User: What surface does this minibinder cover on the HicB-like antitoxin domain of a bacterial toxin-antitoxin system?
Target: MKDSARYIKIVEWNQEDQCFVGQCPGIIGPCCHGDNETEVYDELCRIVEEWLEIAKKENKKLPPPTIGKNIAKQLTKSA
Starting binder: GSESEYNAALILLPGGKIPKVLIDMPDGKQLVLKFGDSKEEAREALKKARELREKLDPEYDEYFIDFVDFVIEMLEEAIAS

The two are predicted to dock like this:
């Protein structure tokens, strides 16, 4: 399984800043923003892939997966 | 280069609702599952989610299967409401 697939990407509208904010639980908190959700998603994916590539080159342990039924249910309740 | 893979995102709006689920497919195409304003949109998304679910391999896609099953449940609830 590819490592990026293990981590859910979240693109959330921030009412105060009036923009979408991208983050990836387990990898990196809020790290990109913009007014178009697809553009934020694309940038978030690039950031996550780069993060994982660097972690592997440095022989770091990868964080536990965040994609899964329990995590998804938590996200729907907390939103 | 990176290999093609499933990649998933939740698009969250104010008020706590998930209006969309985005999935990047290994073939490079993107699947967009909308909960929509109509049951017809939700039924279309459910069909797509079920077709995706049939392609997943329990040995390879263990956690992603759980996510897709959750999305199917959300869509079934949207259609029933």
């Amino acid at each position: 399984m590819k490592d990026s697939a293990r981590y859910i990407k979240i693109v959330e509208w921030n009412q105060e800043d009036q923009c979408f904010v991208g983050q990836c639980p387990g990898i990196i908190g809020p790290c990109c923003h913009g007014d178009n959700e697809t553009e934020v998603y694309d940038e978030l994916c690039r950031i996550v892939e780069e993060w994982l590539e660097i972690a592997k080159k440095e022989n770091k342990k990868l964080p536990p997966p965040t994609i899964g039924k329990n995590i998804a249910k938590q996200l729907t309740k907390s939103a | 280069g990176s290999e093609s893979e499933y990649n998933a995102a939740l698009i969250l709006l104010p008020g706590g609702k998930i209006p969309k689920v985005l999935i990047d497919m290994p073939d490079g195409k993107q699947l967009v599952l909308k909960f929509g304003d109509s049951k017809e949109e939700a039924r279309e998304a459910l069909k797509k989610a079920r077709e995706l679910r049939e392609k997943l391999d329990p040995e390879y896609d263990e956690y992603f299967i759980d996510f897709v099953d959750f999305v199917i449940e959300m869509l079934e609830e949207a259609i029933a409401s």

Expert: It covers an exposed strand edge, target K9 to W13, which pairs with the binder's first strand. On one flank, the binder's second strand meets the helix carrying target E37 and Y41. On the other, its second helix covers target I8 and the stretch from P65 to A72. All structures and outcomes are computed, with a model's interface score standing in for binding measurements.

User: With the starting binder as the reference, what about E to R at position 5, N to Q at 7 and L to I at 22?

Expert: This design is inferior by the score. Binder R5 loses the contact with target K2, perhaps through charge repulsion. Binder Q7 keeps a hydrogen bond to target K9 and adds one to S4, while binder I22 still meets target Y41. No single swap can be blamed.

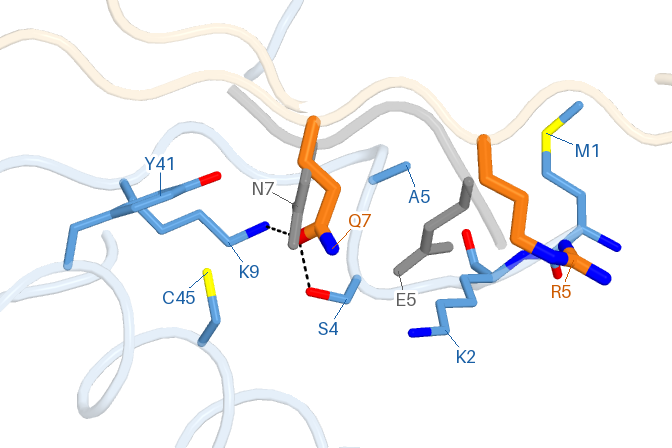
N to Q at position 7 and E to R at 5 near target K2, S4 and K9, with old side chains gray, new ones orange and target residues blue. The close-ups each come from a single predicted structure, whose polar contacts are dashed; some don't hold up in repeat predictions, and the text doesn't count them.

User: And L to V at position 10, F to M at 64 and F to L at 70?

Expert: The score is about level. Binder V10 preserves the strand pairing and hydrophobic contacts with target I8 and L75. Binder M64 settles against target I67, binder L70 shifts from target A72 to I71, and binder I11 leaves target E37. The reference stays.

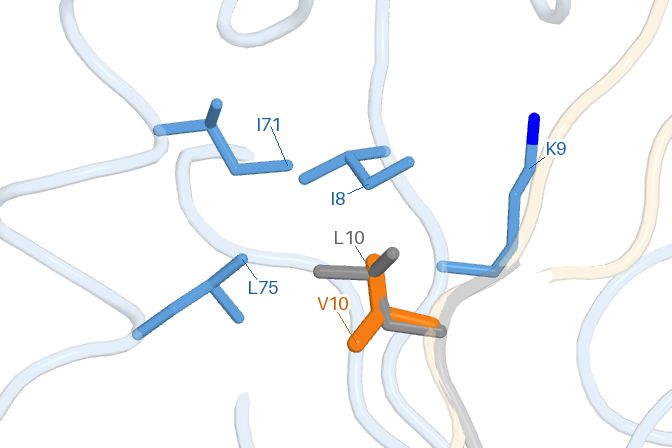
L to V at position 10, near target I8, I71 and L75.

User: What about L to N at position 10 alone?

Expert: It is far inferior by the score, with no reliable bound arrangement predicted. Leucine sits against target I8 and L75, and a polar amide probably cannot repay the cost of shedding water in that oily patch.

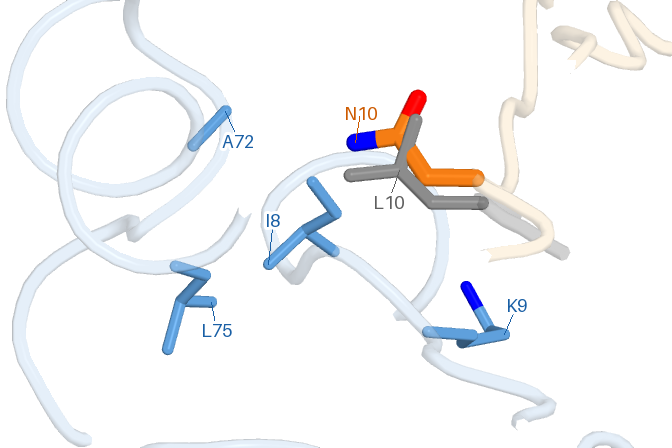
L to N at position 10, near target I8 and L75.

User: Next door, A to I at position 9?

Expert: By the score, this is much inferior. Binder I9 keeps alanine's contacts with target K9 and Y41 and adds V11. Elsewhere, binder F70 gains target L75 and binder I11 loses target E37. The branched side chain may crowd a space suited to a methyl group.

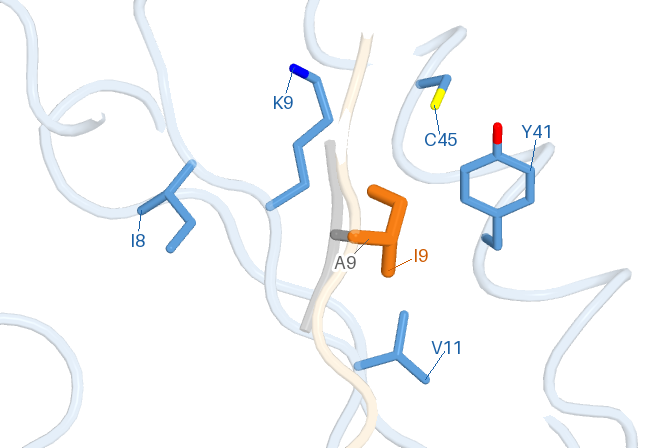
A to I at position 9, near target K9, V11 and Y41.

User: S to Q at position 4, in the opening loop?

Expert: The score is essentially unchanged. Serine only grazes target K2 and glutamine finds no lasting partner, so little seems at stake.

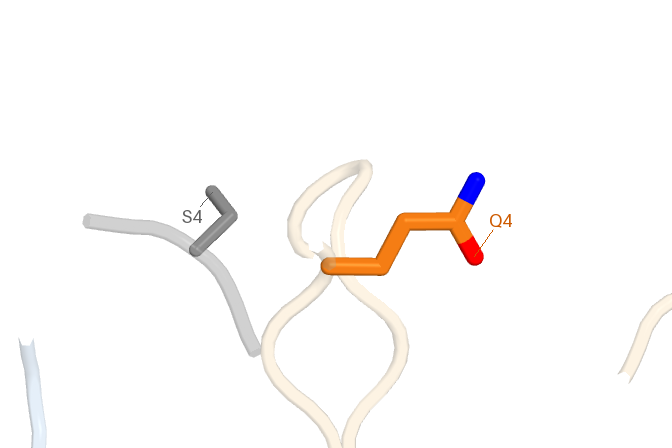
S to Q at position 4, with the old binder overlaid on the new pose.

User: N to A at position 7?

Expert: That design is inferior by the score. Asparagine lies along target K9 and hydrogen-bonds to it, whereas alanine only touches target A5. Having no hydrogen bond to the target here may be the cost.

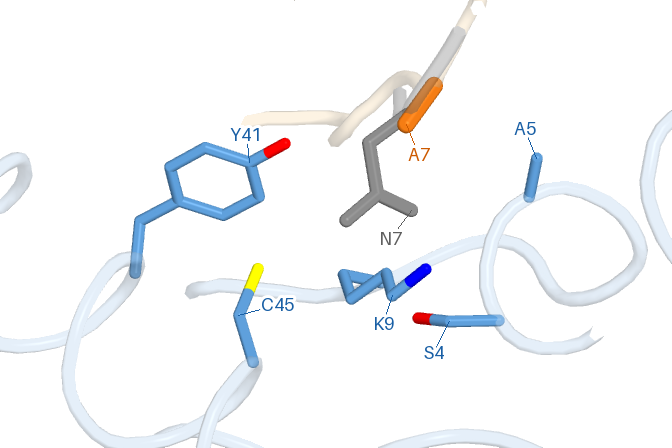
N to A at position 7, near target A5 and K9.

User: How about E to D at position 5, N to R at 7 and M to I at 74?

Expert: Together they are inferior by the score. Binder D5 still touches target K2, and position 74 stays off the interface. Binder R7 leaves target K9 for C45 and a salt bridge with E49, while binder I11 loses target E37. A new charge pair evidently guarantees no gain.

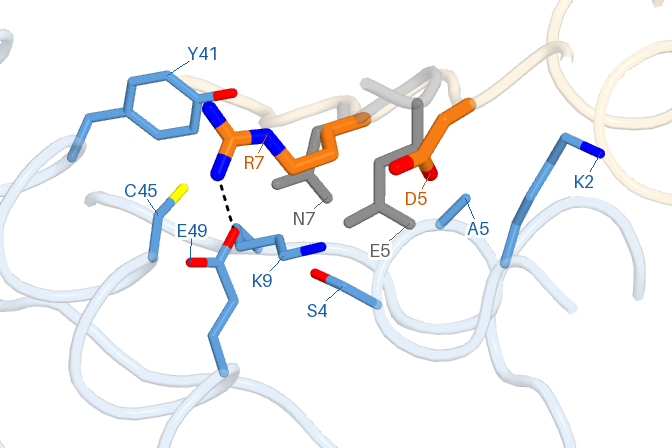
N to R at position 7 and E to D at 5, near target K2, C45 and E49.

User: N to S at position 7, L to K at 13 and Y to M at 63?

Expert: The score rates this inferior. Binder S7 hydrogen-bonds to target K9 and Y41, and binder M63 adds target M1 and R6 to P65 and I67. Binder K13, however, gives up leucine's hydrophobic contact with target F20, one possible cost among the three swaps.

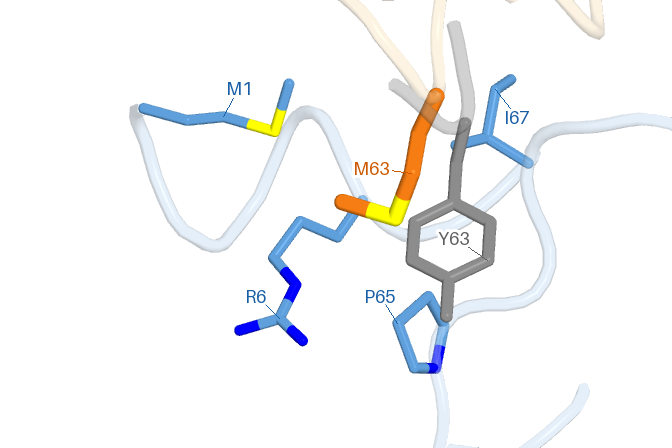
Y to M at position 63, near target M1, R6, P65 and I67.

User: S to A at position 2?

Expert: It is comparable to the reference by the score. Only a glancing contact with target K2 disappears.

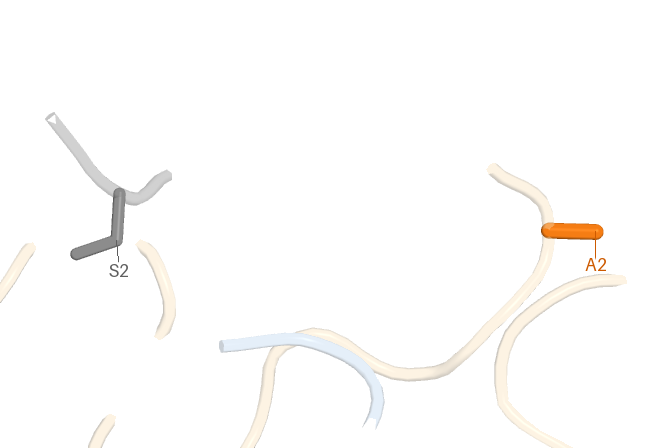
S to A at position 2, with the old binder overlaid on the new pose.

User: A to I at position 8, L to I at 12 and F to H at 70?

Expert: Far inferior by the score, this design has no dependable predicted placement. In the reference, binder A8 and L12 make backbone hydrogen bonds with the target strand, and binder F70 rests on target A72. Branching might disturb the pairing, or histidine might be too polar.

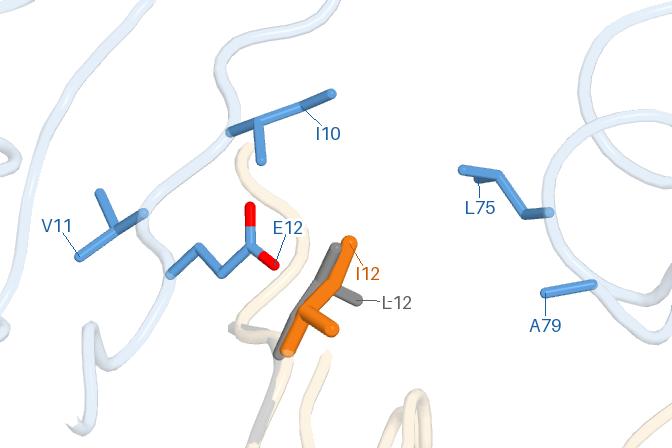
L to I at position 12, near target I10, V11 and E12.

User: Y to F at position 6, N to S at 7 and A to E at 8?

Expert: This one is greatly inferior by the score. Binder F6 still skims target A5, but positions 7 and 8 trade their hydrogen bonds with target K9 for backbone-mediated ones to Y41. Binder E8 also meets target I67, while binder L10 loses target L75 and binder F67 loses target I8. The paired strand appears displaced.

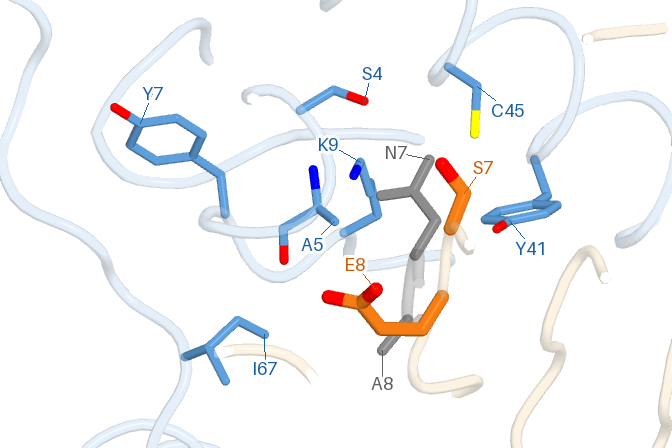
A to E at position 8 and N to S at 7, near target K9, Y41 and I67.

User: S to N at position 2, A to R at 9 and Y to F at 60?

Expert: The result is far inferior by the score, and the model cannot place the binder with confidence. Positions 2 and 60 have little or no target contact, so suspicion falls on arginine, which brings bulk and positive charge to alanine's spot beside target K9 and Y41.

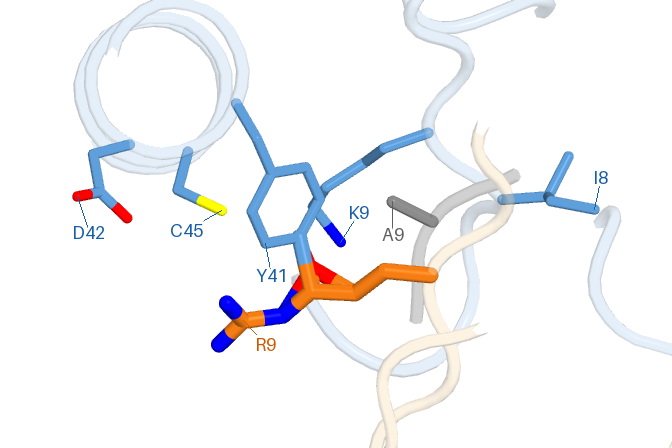
A to R at position 9, near target K9, Y41 and D42.

User: E to W at position 5, L to Y at 10 and I to N at 11?

Expert: By the score it is markedly inferior, with no trustworthy complex predicted. Tyrosine may overfill the space at target I8 and L75, and asparagine replaces a hydrophobic partner of target V11. Tryptophan also removes the acid beside target K2, so the cause is unresolved.

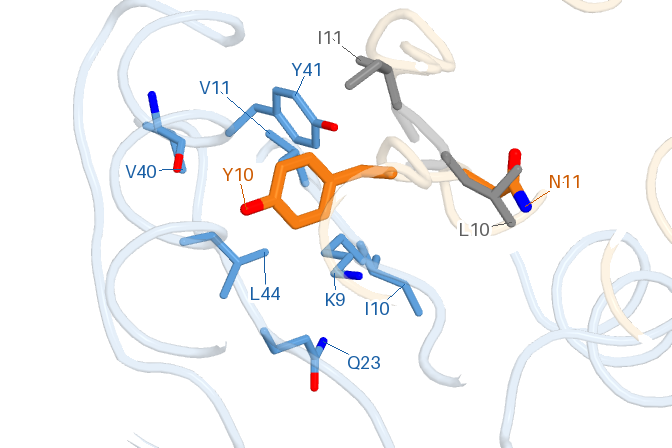
L to Y at position 10 and I to N at 11, overlaid on the earlier pose near target K9, I10 and V11.

User: K to N at position 20, on the second strand?

Expert: This design is superior by the score and becomes the reference. Lysine's salt bridge with target E37 vanishes and asparagine gains no stable partner, so the contacts do not explain the improvement.

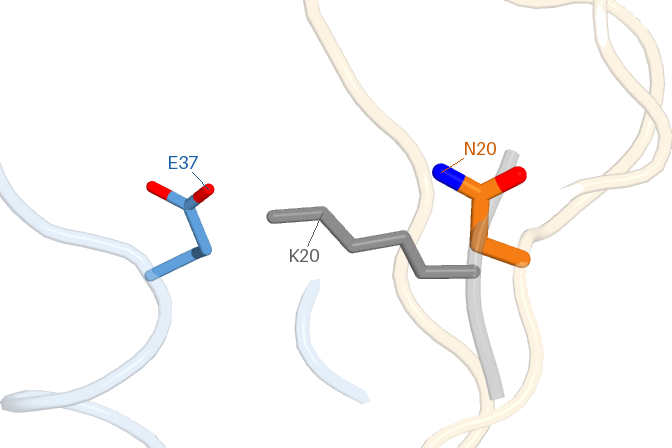
K to N at position 20, near target E37.

User: On that reference, N to P at position 7?

Expert: The two are about even by the score, so the reference stands. Proline leaves target K9, touches A5 and makes a backbone hydrogen bond to Y41. That bond may compensate, which suggests the link to target K9 is replaceable here.

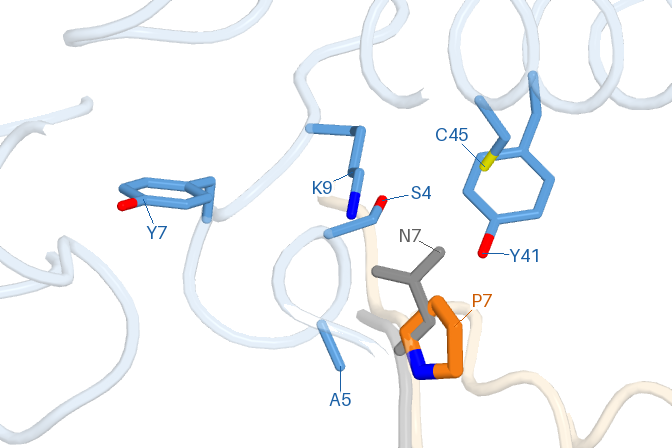
N to P at position 7, near target A5, K9 and Y41.

User: Y to F at position 6, L to F at 13 and F to W at 70?

Expert: The combination is far inferior by the score. Binder F6 remains marginal at target A5, binder F13 keeps target F20 but loses E37, and binder W70 moves from target A72 to L75. The larger side chains at 13 and 70 may fit poorly, though neither swap is isolated.

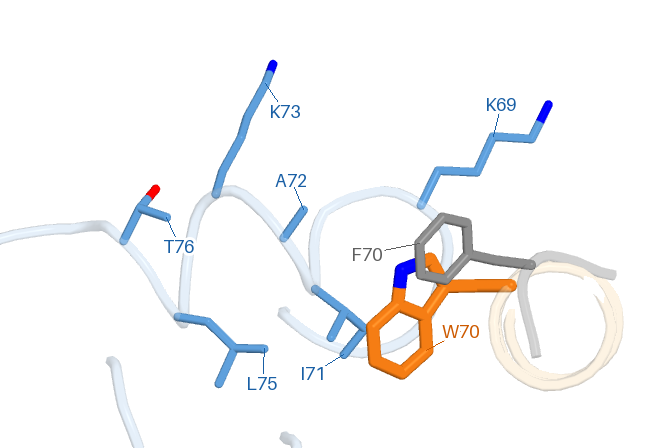
F to W at position 70, near target I71, A72 and L75.

User: P to K at position 19, N to K at 20 and L to F at 22?

Expert: Far superior by the score, this becomes the reference. Binder positions 19 and 20 go from no lasting contact to salt bridges with target E37, and binder F22 covers target E37 as well as Y41. Binder L12 gains target L75, while binder L13 leaves target F20. Paired charges and a broad ring plausibly suit this acidic, aromatic patch, but the credit is shared.

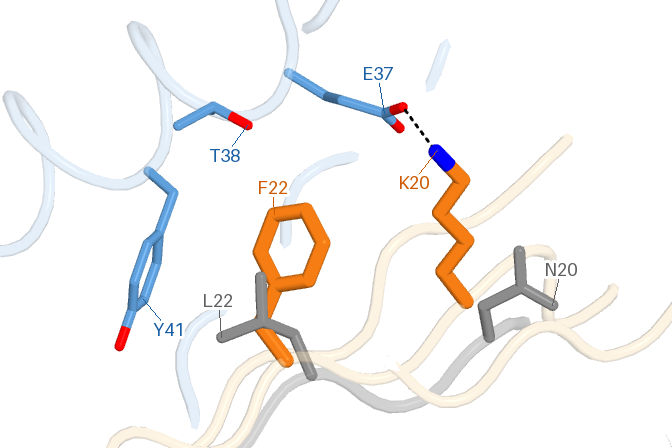
L to F at position 22 and N to K at 20, near target E37, T38 and Y41.

User: P to D at position 14?

Expert: It is inferior by the score. Proline rests against target W13, whereas aspartate touches target Q15 instead. Losing that ring-to-ring contact is the likely cost.

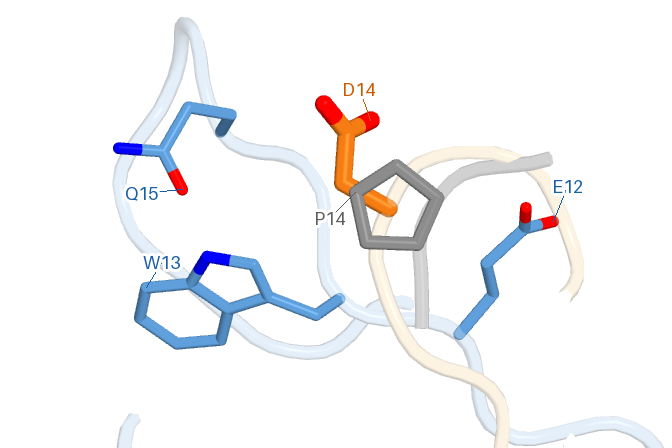
P to D at position 14, near target W13 and Q15.

User: Which design is best overall?

Expert: The current reference, which is far superior to the start by the score and has a confidently predicted interface. With lysine restored at 20, its net swaps are P to K at position 19 and L to F at 22.
Final binder: GSESEYNAALILLPGGKIKKVFIDMPDGKQLVLKFGDSKEEAREALKKARELREKLDPEYDEYFIDFVDFVIEMLEEAIAS

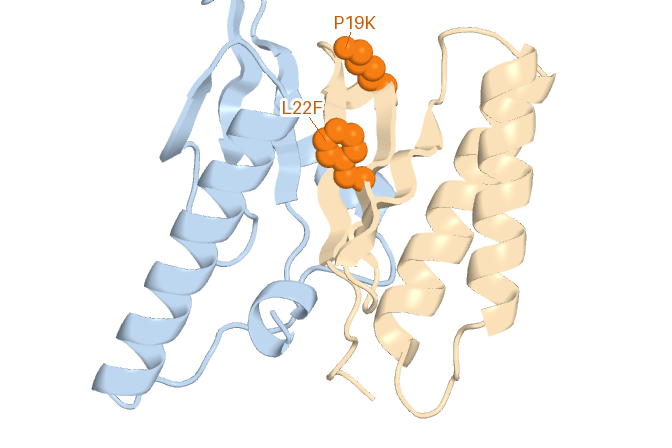
The final complex, with the target pale blue, the binder pale orange and side chains that differ from the start as orange spheres.

User: What does this target want from a binder?

Expert: The predictions favor backbone pairing of binder positions 8, 10 and 12 with target K9, V11 and W13. They favor small A9, an aliphatic residue at 10 against target I8 and L75, and P14 against target W13. Binder N7 does better than alanine, though proline is tolerated.

On one flank, they favor binder K19, K20 and F22 together around target E37 and Y41, although K20 without those partners trails asparagine. On the other, the best design keeps binder Y63, F67 and F70 over the hydrophobic surface formed by target I8, I67, I71 and L75.

The predictions argue against bulk at binder position 9, a polar side chain at 10 and aspartate at 14. Designs enlarging position 8 also fare poorly, though only alongside other swaps. Binder positions 2 and 4 appear to matter little.